# Notebook: a nanobody against the CdiA C-terminal domain

## The target and its site

The target is the C-terminal domain of a CdiA protein, a tRNA nuclease, from *Pseudoleptotrichia goodfellowii*. CdiA proteins are known for carrying toxic domains that bacteria use against neighboring cells.

Target sequence: MYEGKSDIEVKPQGSYKGQQAADYGEKGSVRPDISVKKDGELVETYEVKNYNKENYNSMASKIGEQAIKRAEELPKTATQKIVIDTRGQKITKEIKESVIKKIIEKSNGKIKKENIIFME

The site is a patch of strands with loops at its margins. Its strands offer mostly greasy side chains, among them I8, V10, I34, V36, V48, V83 and M119, with Y46 adding an aromatic ring. Charge is scattered around them: E9 and E44 on strands, K5, D7 and R87 in loops.

The binder is a nanobody, whose three variable loops are CDR1, CDR2 and CDR3.

Starting nanobody: QVQLVESGGSLVQPGGSLRLSCAASGRTLGNYLIGWFRQAPGKEREFVAAIVWIVGVTNYADSAKGRFTLSRDNTKNTVYLQMNSLKPDDTAVYYCAAAPISAGRLTPATAAYWGQGTQVTVSS

Folding the sequences together gives this model.
């Protein structure tokens, strides 16, 4: 008898400080919404945002500021990704482009365009 | 509560293709890992593939890599397993399963919901 298994493990609310895992609530730690590990190594983090489009400017600023702080504390192997849940709203191409531009600017380039995902 | 219903299982010849569907109902899948297991006669249930619904990250067992593709359709609340280059060894009952994302992995022990299974038979 045999069993296949995944090499991917997912952790909601994983905590990190000093580029390694930290205890929940530790002062100065960061806590991405979702952490993805491959073979024990943190490879991706995800922030999931569901804002009304009227608040996208504030959202993009907050994402950018958090990305800078998270880049200081997350292992260097980790890529930060953003999921923007737009379901239930009509989002134009122009709005998406504006949000992308602001996130990149506010994160000081820590978030790349390809790491911003719109869930429609 | 989440209810999972599989479909698409069939008899196919070696080298053929099938697409399995797993329709979910009862609640949104946003906090779930969803995926597929299979069980051949006389064997333990085996992981095939899983997706982290909210972020779309997929993972595959070694036996599925390169031949099977897992995808999702948010509007239909449905997961698809596209199976190509099928072999007799792929013959099994395929089960859709879902686990809370807090479980970390989709395993038989972590799965909270299971479908009834759909039979795939690969034979000449």
């Amino acid at each position: 008898m045999y069993e296949g298994k995944s090499d991917i493990e997912v952790k909601p609310q994983g905590s990190y400080k000093g580029q390694q895992a930290a205890d929940y609530g530790e002062k100065g730690s960061v806590r991405p919404d979702i952490s993805v590990k491959k073979d024990g190594e943190l490879v991706e983090t995800y922030e999931v945002k569901n804002y009304n489009k009227e608040n996208y400017n504030s959202m993009a600023s907050k994402i950018g500021e958090q990305a800078i702080k998270r880049a200081e504390e997350l292992p260097k192997t980790a890529t930060q990704k953003i999921v923007i849940d737009t379901r239930g709203q009509k989002i134009t191409k122009e709005i998406k482009e504006s949000v992308i531009k602001k996130i990149i600017e506010k994160s000081n380039g820590k978030i790349k365009k390809e790491n911003i995902i719109f869930m429609e | 509560q989440v209810q999972l219903v599989e479909s698409g299982g069939s008899l196919v010849q070696p080298g053929g293709s099938l697409r399995l569907s797993c329709a979910a109902s009862g609640r949104t899948l946003g906090n779930y890992l969803i995926g597929w297991f299979r069980q051949a006669p006389g064997k333990e249930r085996e992981f095939v593939a899983a997706i982290v619904w909210i972020v779309g990250v997929t993972n595959y067992a070694d036996s599925a890599k390169g031949r099977f593709t897992l995808s999702r359709d948010n509007t239909k609340n449905t997961v698809y397993l596209q199976m190509n280059s099928l072999k007799p060894d792929d013959t099994a009952v395929y089960y859709c399963a879902a686990a809370p994302i807090s479980a970390g992995r989709l395993t038989p022990a972590t799965a909270a919901y299971w479908g009834q299974g759909t039979q795939v038979t690969v034979s000449s």

Numbering runs sequentially along each chain as shown, not by an antibody scheme. Every structure, contact and outcome here is computed; nothing has been measured.

At the start, CDR2 lays binder residues V52, I54, V55 and V57 over the target's strands, while binder N59 reaches S6 and I8. In CDR3, I101 packs against V10 and I34, and R105 pairs with E9. Each mutant below is built on the working design, meaning the best one so far, and is compared with it.

## CDR2 and CDR3 across the strands

The first mutant is V57->I, in CDR2. Predicted affinity falls. In the working design, V57 packs against the target's Y46. The model finds no reliable placement for the mutant, so I57's own contacts can't be read. Isoleucine is only slightly larger than valine and just as greasy, and the contacts do not explain the drop. V57 stays.

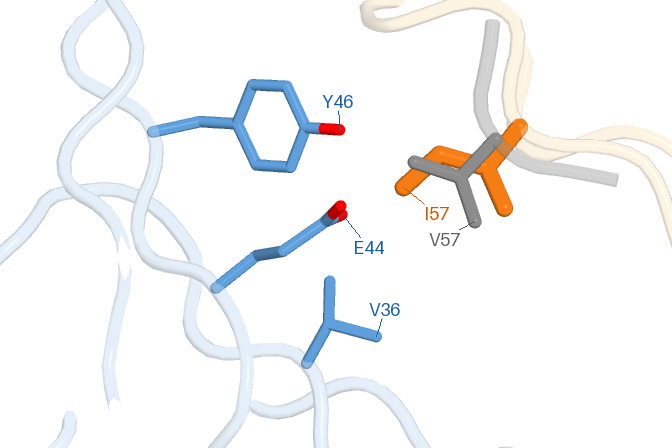
V57->I in close-up, with the old side chain in gray, the new one in orange and the target's V36, E44 and Y46 in blue. Throughout, dashed lines are the polar contacts of just the one model drawn; the text follows the consensus of the predictions, so the two can differ.

The next mutant is G104->K/R105->S/P108->L, all in CDR3. The predicted effect is strongly negative, and none of the three is kept. Before the change, G104 shares a backbone-to-backbone hydrogen bond with V10. The R105 side chain hydrogen-bonds to the backbone of S6 and I8 and forms a salt bridge with E9, while P108 has no lasting contact. The mutant's pose is too uncertain to show what replaces these. Losing the positive charge opposite E9 probably hurts, though three mutations share the result.

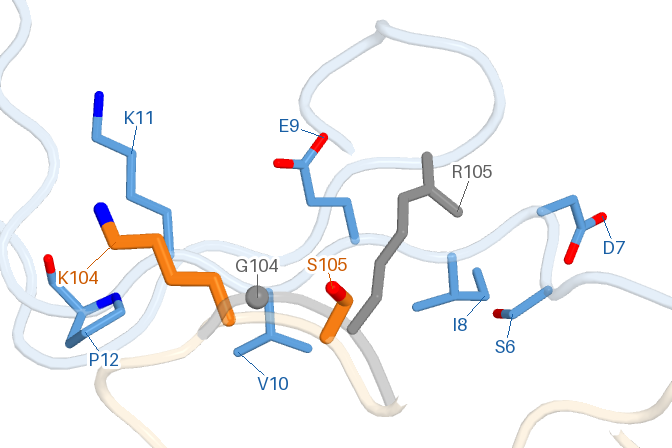
G104->K and R105->S laid onto the earlier design's pose, with target residues S6 through P12.

L33->M/I54->L/R105->S follows, with one mutation in each loop. It is expected to reduce affinity by a wide margin, so the working design is unchanged. L33 only grazes V10 beforehand, I54 packs against V48 and M119, and R105 makes the charged contact with E9 described above. Again no dependable pose emerges. The first two mutations swap one greasy side chain for another, so the lost arginine charge is the likelier culprit, but this mutant cannot isolate it.

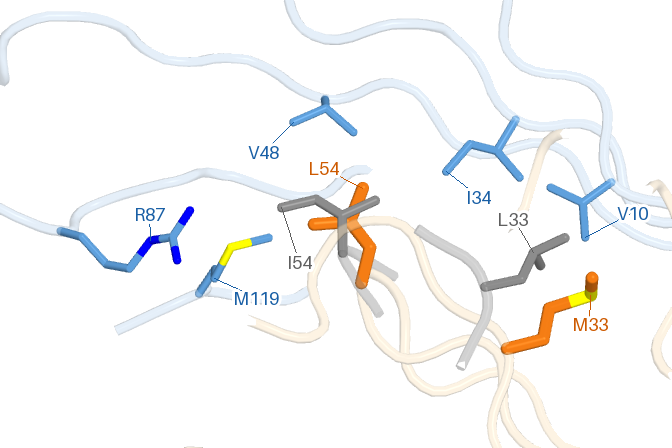
L33->M and I54->L in close-up, with the target's V10, I34, V48, R87 and M119.

## The CDR1 edge

G30->D is a single mutation in CDR1. Predicted affinity rises, and D30 joins the working design. Glycine has no side chain here and no steady contact with the target. D30 forms a salt bridge with the target's R87, and binder N74, in the framework, gains a hydrogen bond to the same arginine. An acid facing a base is the probable reason for the gain.

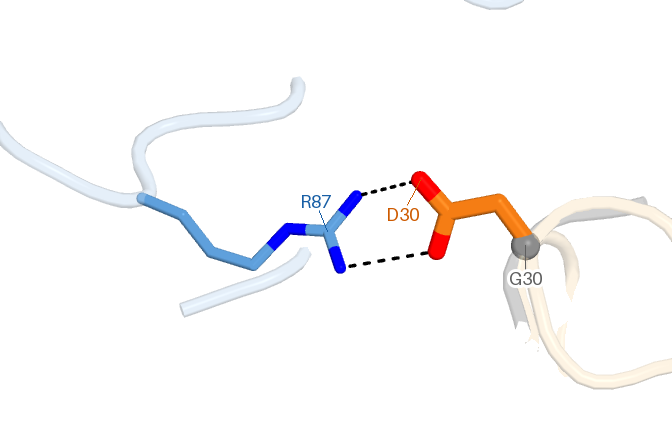
G30->D in close-up, with the target's R87.

## CDR2 and CDR3 beside I8 and I34

N59->Y sits at the end of CDR2. Predicted affinity stays about level, and N59 is retained. The asparagine hydrogen-bonds to S6 and packs against S6 and I8; the tyrosine keeps only I8. Elsewhere, binder F47 loses its packing on G4 and S6, and N74 loses its hydrogen bond to R87. Tyrosine's larger aromatic surface may roughly offset the missing polar contact.

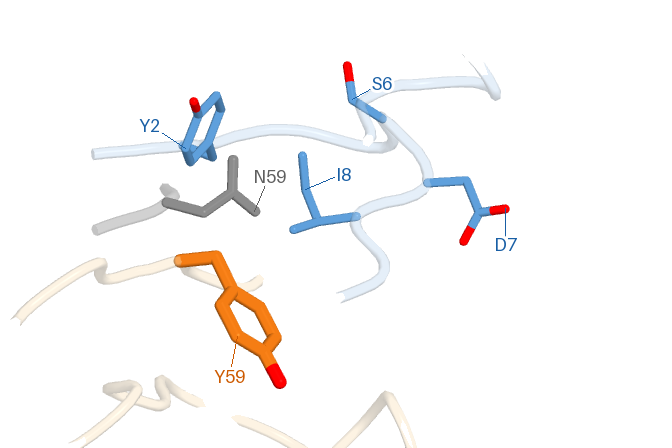
N59->Y in close-up, with the target's Y2, S6, D7 and I8.

I101->F, in CDR3, comes next. The mutation is expected to reduce affinity, so I101 remains. The isoleucine packs against the target's I34. The phenylalanine keeps that contact and adds P12, yet binder L33 loses its packing on V10. The bulkier ring may gain its extra contact at a neighbor's expense.

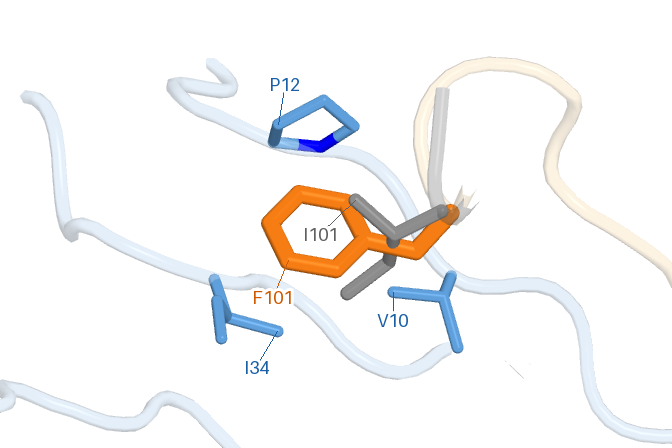
I101->F in close-up, with the target's V10, P12 and I34.

## Positions set back from the target

A109->E lies in CDR3. There is no clear change in predicted affinity, and the alanine stays. Neither side chain has a steady contact with the target, which probably accounts for the small effect. The one contact lost is N74's hydrogen bond to R87.

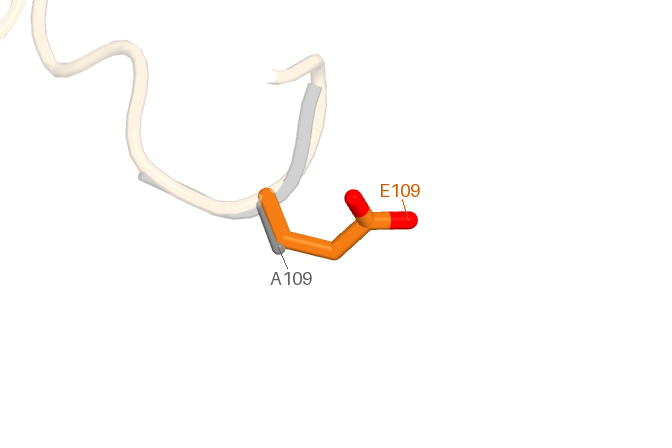
A109->E in close-up, where no target residue is near enough to be drawn.

I34->M concerns the binder's own I34, in CDR1, not the target residue of the same name. The predicted effect is close to neutral, so this mutation is not adopted either. Both side chains are greasy and neither steadily meets the target, which fits the result. Here too N74 lets go of R87.

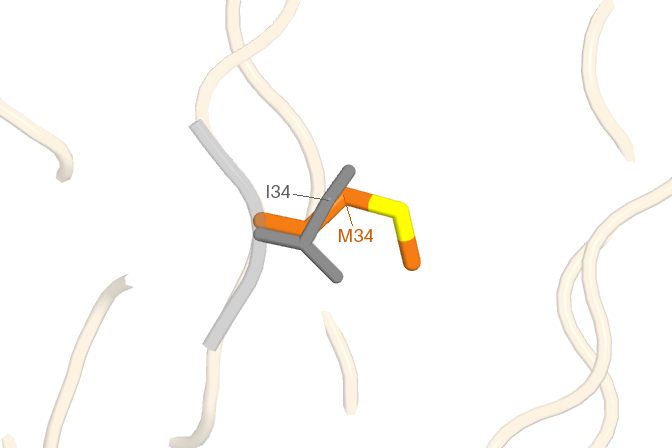
I34->M in close-up, where no target residue is near enough to be drawn.

## CDR2 facing Y46, and CDR1 again

The mutant V57->Y/S102->K/A109->E spans CDR2 and CDR3. It is expected to enhance affinity, and all three mutations enter the working design. V57 touches only Y46, whereas Y57 packs against I8, V36, E44 and Y46. Position 102 grazes P12 before and after, and position 109 still touches nothing steadily. L33 loses V10. Tyrosine's broad aromatic surface is the most visible candidate for the gain, although the three mutations are not separated.

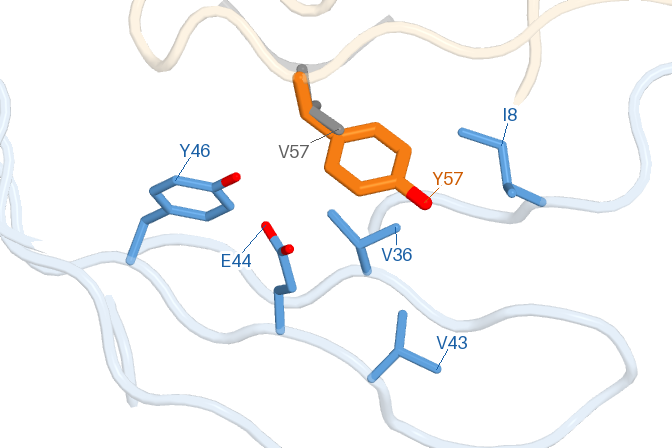
V57->Y in close-up, with the target's I8, V36, V43, E44 and Y46.

T28->S trims a CDR1 side chain. Predicted affinity holds roughly steady, and T28 stays. Neither residue has a steady contact, and both are small and polar, so a small effect is unsurprising. Around them, binder R72 gains packing on M119, and D30 is no longer close to the target's like-charged D85.

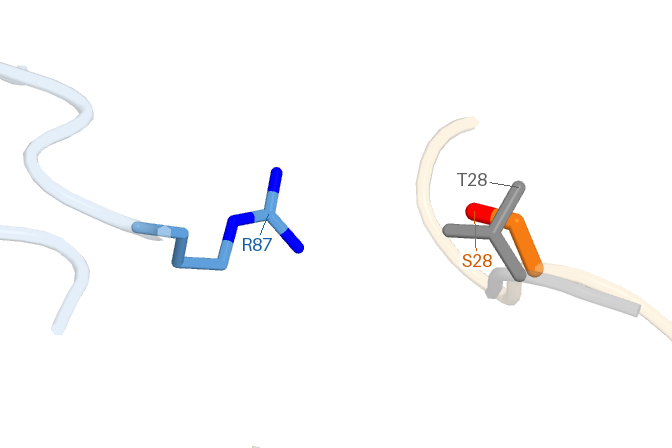
T28->S in close-up, with the target's R87.

D30->W returns to the CDR1 position facing R87. Predicted affinity drops sharply, and D30 is kept. The aspartate holds its salt bridge with R87 despite the nearby negative charge of D85. The tryptophan packs against V48, D85, R87 and M119, but I54 loses M119 and I101 loses P12. More surface contact evidently does not make up for the rest in the model, perhaps because tryptophan carries no charge to pair with R87.

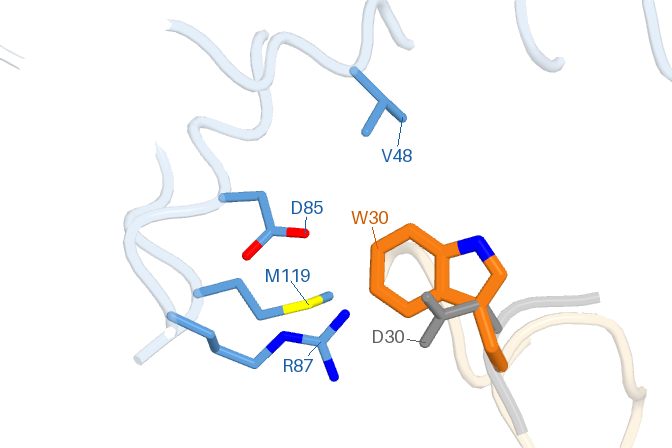
D30->W in close-up, with the target's V48, D85, R87 and M119.

## Across the three loops

I34->M/W53->A/N59->Y combines one CDR1 mutation with two in CDR2. Predicted affinity rises, and all three mutations are carried forward. M34, like I34, has no steady contact. W53 merely grazes R87 and M119, and A53 touches neither. Y59 packs against I8 but gives up asparagine's hydrogen bond to S6. L33 regains V10, while Y57 loses I8 and R105 loses its hydrogen bond to the backbone of I8. I34->M and N59->Y each made little difference alone in an earlier working design, and W53->A has no test of its own. The contacts, a mix of gains and losses, do not settle where the improvement comes from.

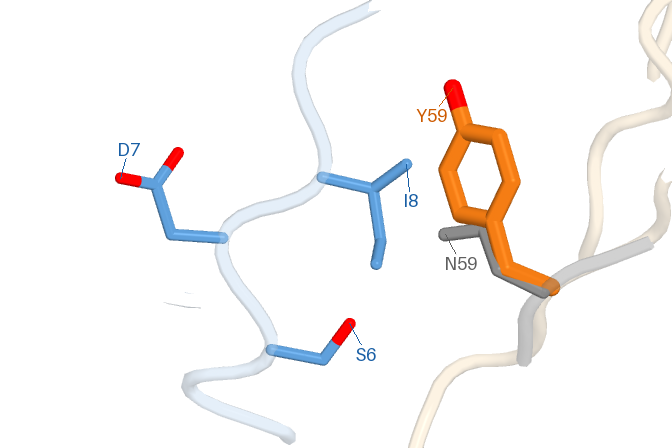
N59->Y in close-up, with the target's S6, D7 and I8.

Y57->S/Y59->Q/K102->D changes two CDR2 positions and one in CDR3. The predicted effect is heavily negative, and the working design stands. Y57 packs against V36, E44 and Y46; S57 hydrogen-bonds to E44 and keeps Y46 but loses V36. Q59 still packs against I8, and D102 grazes P12 just as K102 does. Swapping a large aromatic residue for a small polar one at position 57 likely contributes, but the mutations at 59 and 102 may matter too.

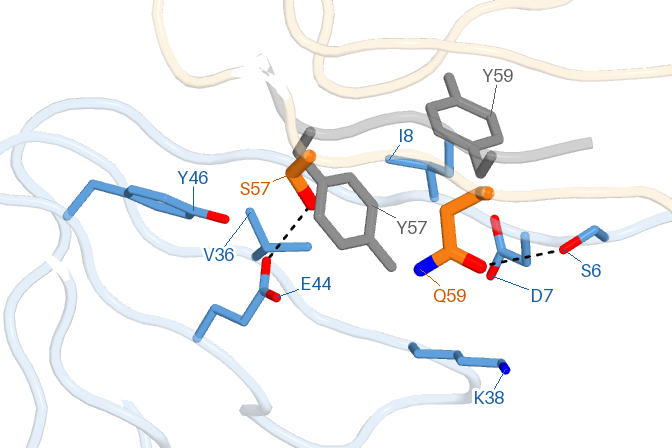
Y57->S and Y59->Q in close-up, with the target's S6, D7, I8, V36, K38, E44 and Y46.

D30->S/M34->T/V55->G touches CDR1 twice and CDR2 once. Predicted affinity falls, so none is kept. S30 packs against M119 but has no salt bridge with R87. Position 34 remains without steady contact. V55 packs against the target's I34, Y46 and V83; G55 has no side chain to do so, though its backbone hydrogen-bonds to K81. I54 picks up those three target residues, while Y57 loses Y46. The lost charge at 30 and the lost greasy side chain at 55 are both plausible causes, and this mutant cannot divide the blame.

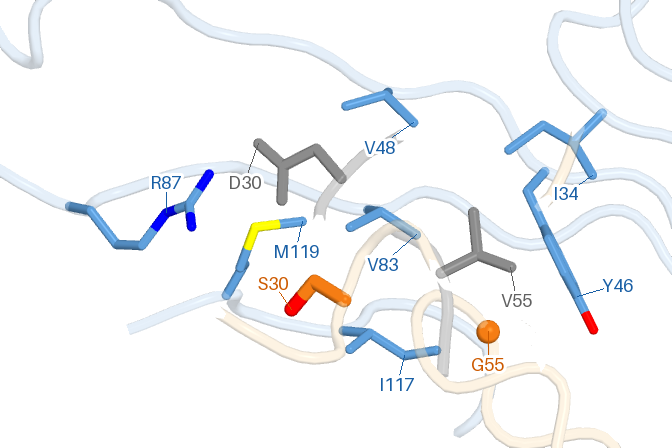
D30->S and V55->G in close-up, with the target's I34, Y46, V48, V83, R87, I117 and M119.

T28->S/Y57->V/Y59->N puts the starting residues back at 57 and 59. Predicted affinity falls a long way, and both tyrosines stay. V57 packs against V36 and Y46 but loses E44. N59 regains its hydrogen bond to S6 and its packing on S6 and I8. Position 28 still has no steady contact, and T28->S alone was close to neutral earlier. The loss of aromatic surface is a reasonable suspect, with the share of each tyrosine unresolved.

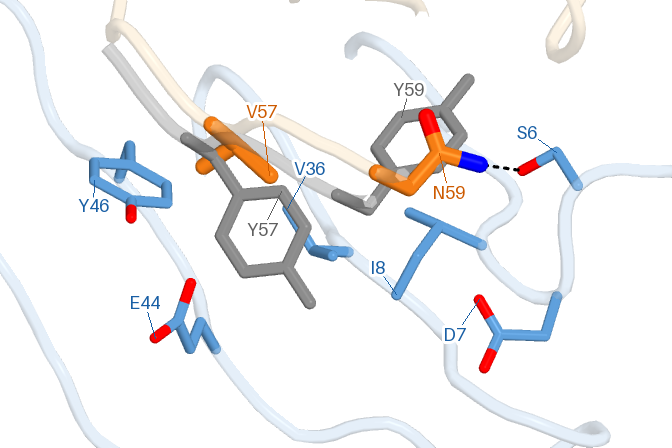
Y57->V and Y59->N in close-up, with the target's S6, D7, I8, V36, E44 and Y46.

D30->G/I54->T/G104->L alters one residue in each loop. It is expected to reduce affinity severely, and the working design does not change. G30 has no steady contact, so the salt bridge with R87 is gone. I54 packs against V48 and M119, while T54 only skims I34, V83 and M119. L104 keeps the backbone hydrogen bond with V10 and packs against E9 and K11, and the backbone of F47 gains a hydrogen bond with that of E3. Losing a charge at 30 and greasy surface at 54 probably outweighs these additions, though the effects are not separated.

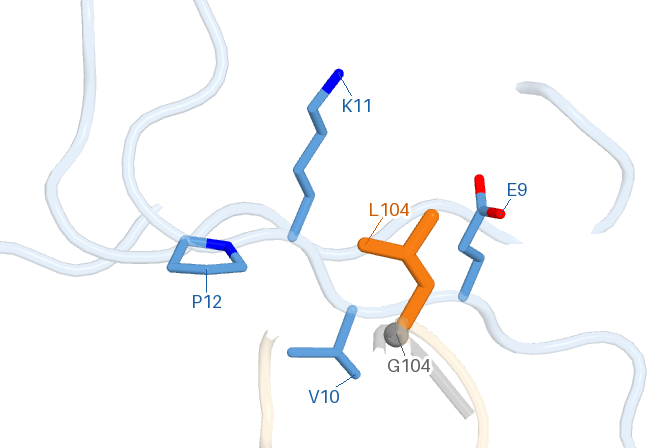
G104->L in close-up, with the target's E9, V10, K11 and P12.

Y57->W exchanges one aromatic residue for another in CDR2. Predicted affinity falls steeply, and Y57 remains. The tyrosine packs against V36, E44 and Y46, but the tryptophan mutant yields no pose firm enough to read. Tryptophan is larger and lacks tyrosine's hydroxyl, and either difference could matter; the contacts do not say which.

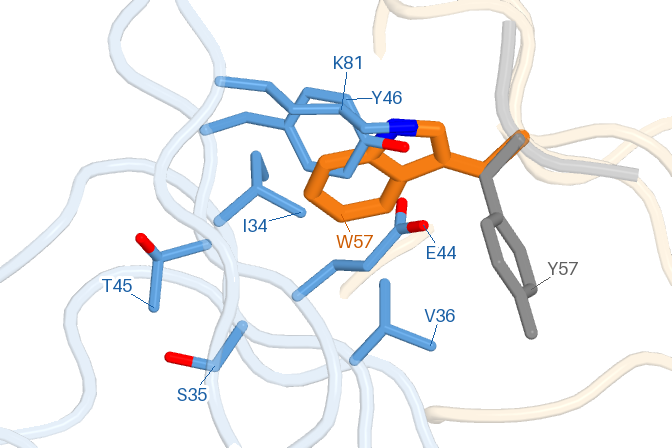
Y57->W laid onto the earlier design's pose, with the target's I34, S35, V36, E44, T45, Y46 and K81.

## The final design

The best design overall is the one completed by I34->M/W53->A/N59->Y. It also carries G30->D, V57->Y, S102->K and A109->E, and its predicted affinity is far higher than the starting design's.

Final nanobody: QVQLVESGGSLVQPGGSLRLSCAASGRTLDNYLMGWFRQAPGKEREFVAAIVAIVGYTYYADSAKGRFTLSRDNTKNTVYLQMNSLKPDDTAVYYCAAAPIKAGRLTPETAAYWGQGTQVTVSS

Its modelled interface is a confident one. D30 pairs with R87, and R105 forms salt bridges with D7 and E9. L33, V52 and I101 pack against V10, whose backbone also bonds to that of G104. I54 covers V48 and M119, V55 covers I34, Y46 and V83, Y57 covers V36, E44 and Y46, and Y59 rests on I8. One blemish remains: binder E46 sits close to the like-charged E3.

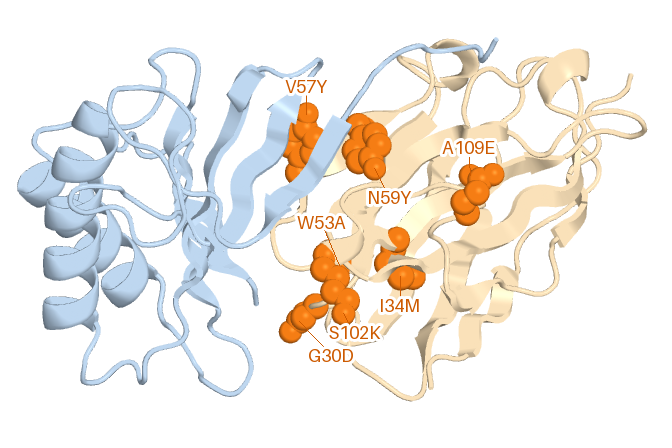
The whole final complex, with the target in pale blue, the binder in pale orange and the side chains that differ from the start as orange spheres.

## What this target wants from a binder

The predictions favor a greasy center with matched charges around it. The clearest single result is at position 30, where an acid facing R87 is preferred: aspartate improves on glycine, and tryptophan does much worse despite touching more of the target. Serine and a return to glycine also appear only in mutants that fall.

Position 57 favors tyrosine over V36, E44 and Y46. It arrived with two other mutations, so its own gain is not isolated, but replacing it with tryptophan alone is predicted to be costly. Serine and valine there also accompany large drops. Isoleucine did not help the starting valine.

I101 should stay a medium-sized greasy residue, since phenylalanine alone lowers predicted affinity. I54 and V55 look worth keeping for their greasy packing, and R105 for its positive charge near D7 and E9. G104 is also best left alone. The evidence for these four is weaker, because their replacements were tested only alongside other mutations.

Position 59 accepts asparagine or tyrosine with little difference in the one isolated test, and tyrosine belongs to the best design. Positions 28, 34 and 109 have no steady contact and tolerate the single changes tried. The separate effects of K102 and A53 remain unknown.

What to avoid, on these predictions, is giving up the charge facing R87, shrinking or enlarging the tyrosine at 57, or judging a mutation by how much surface it touches.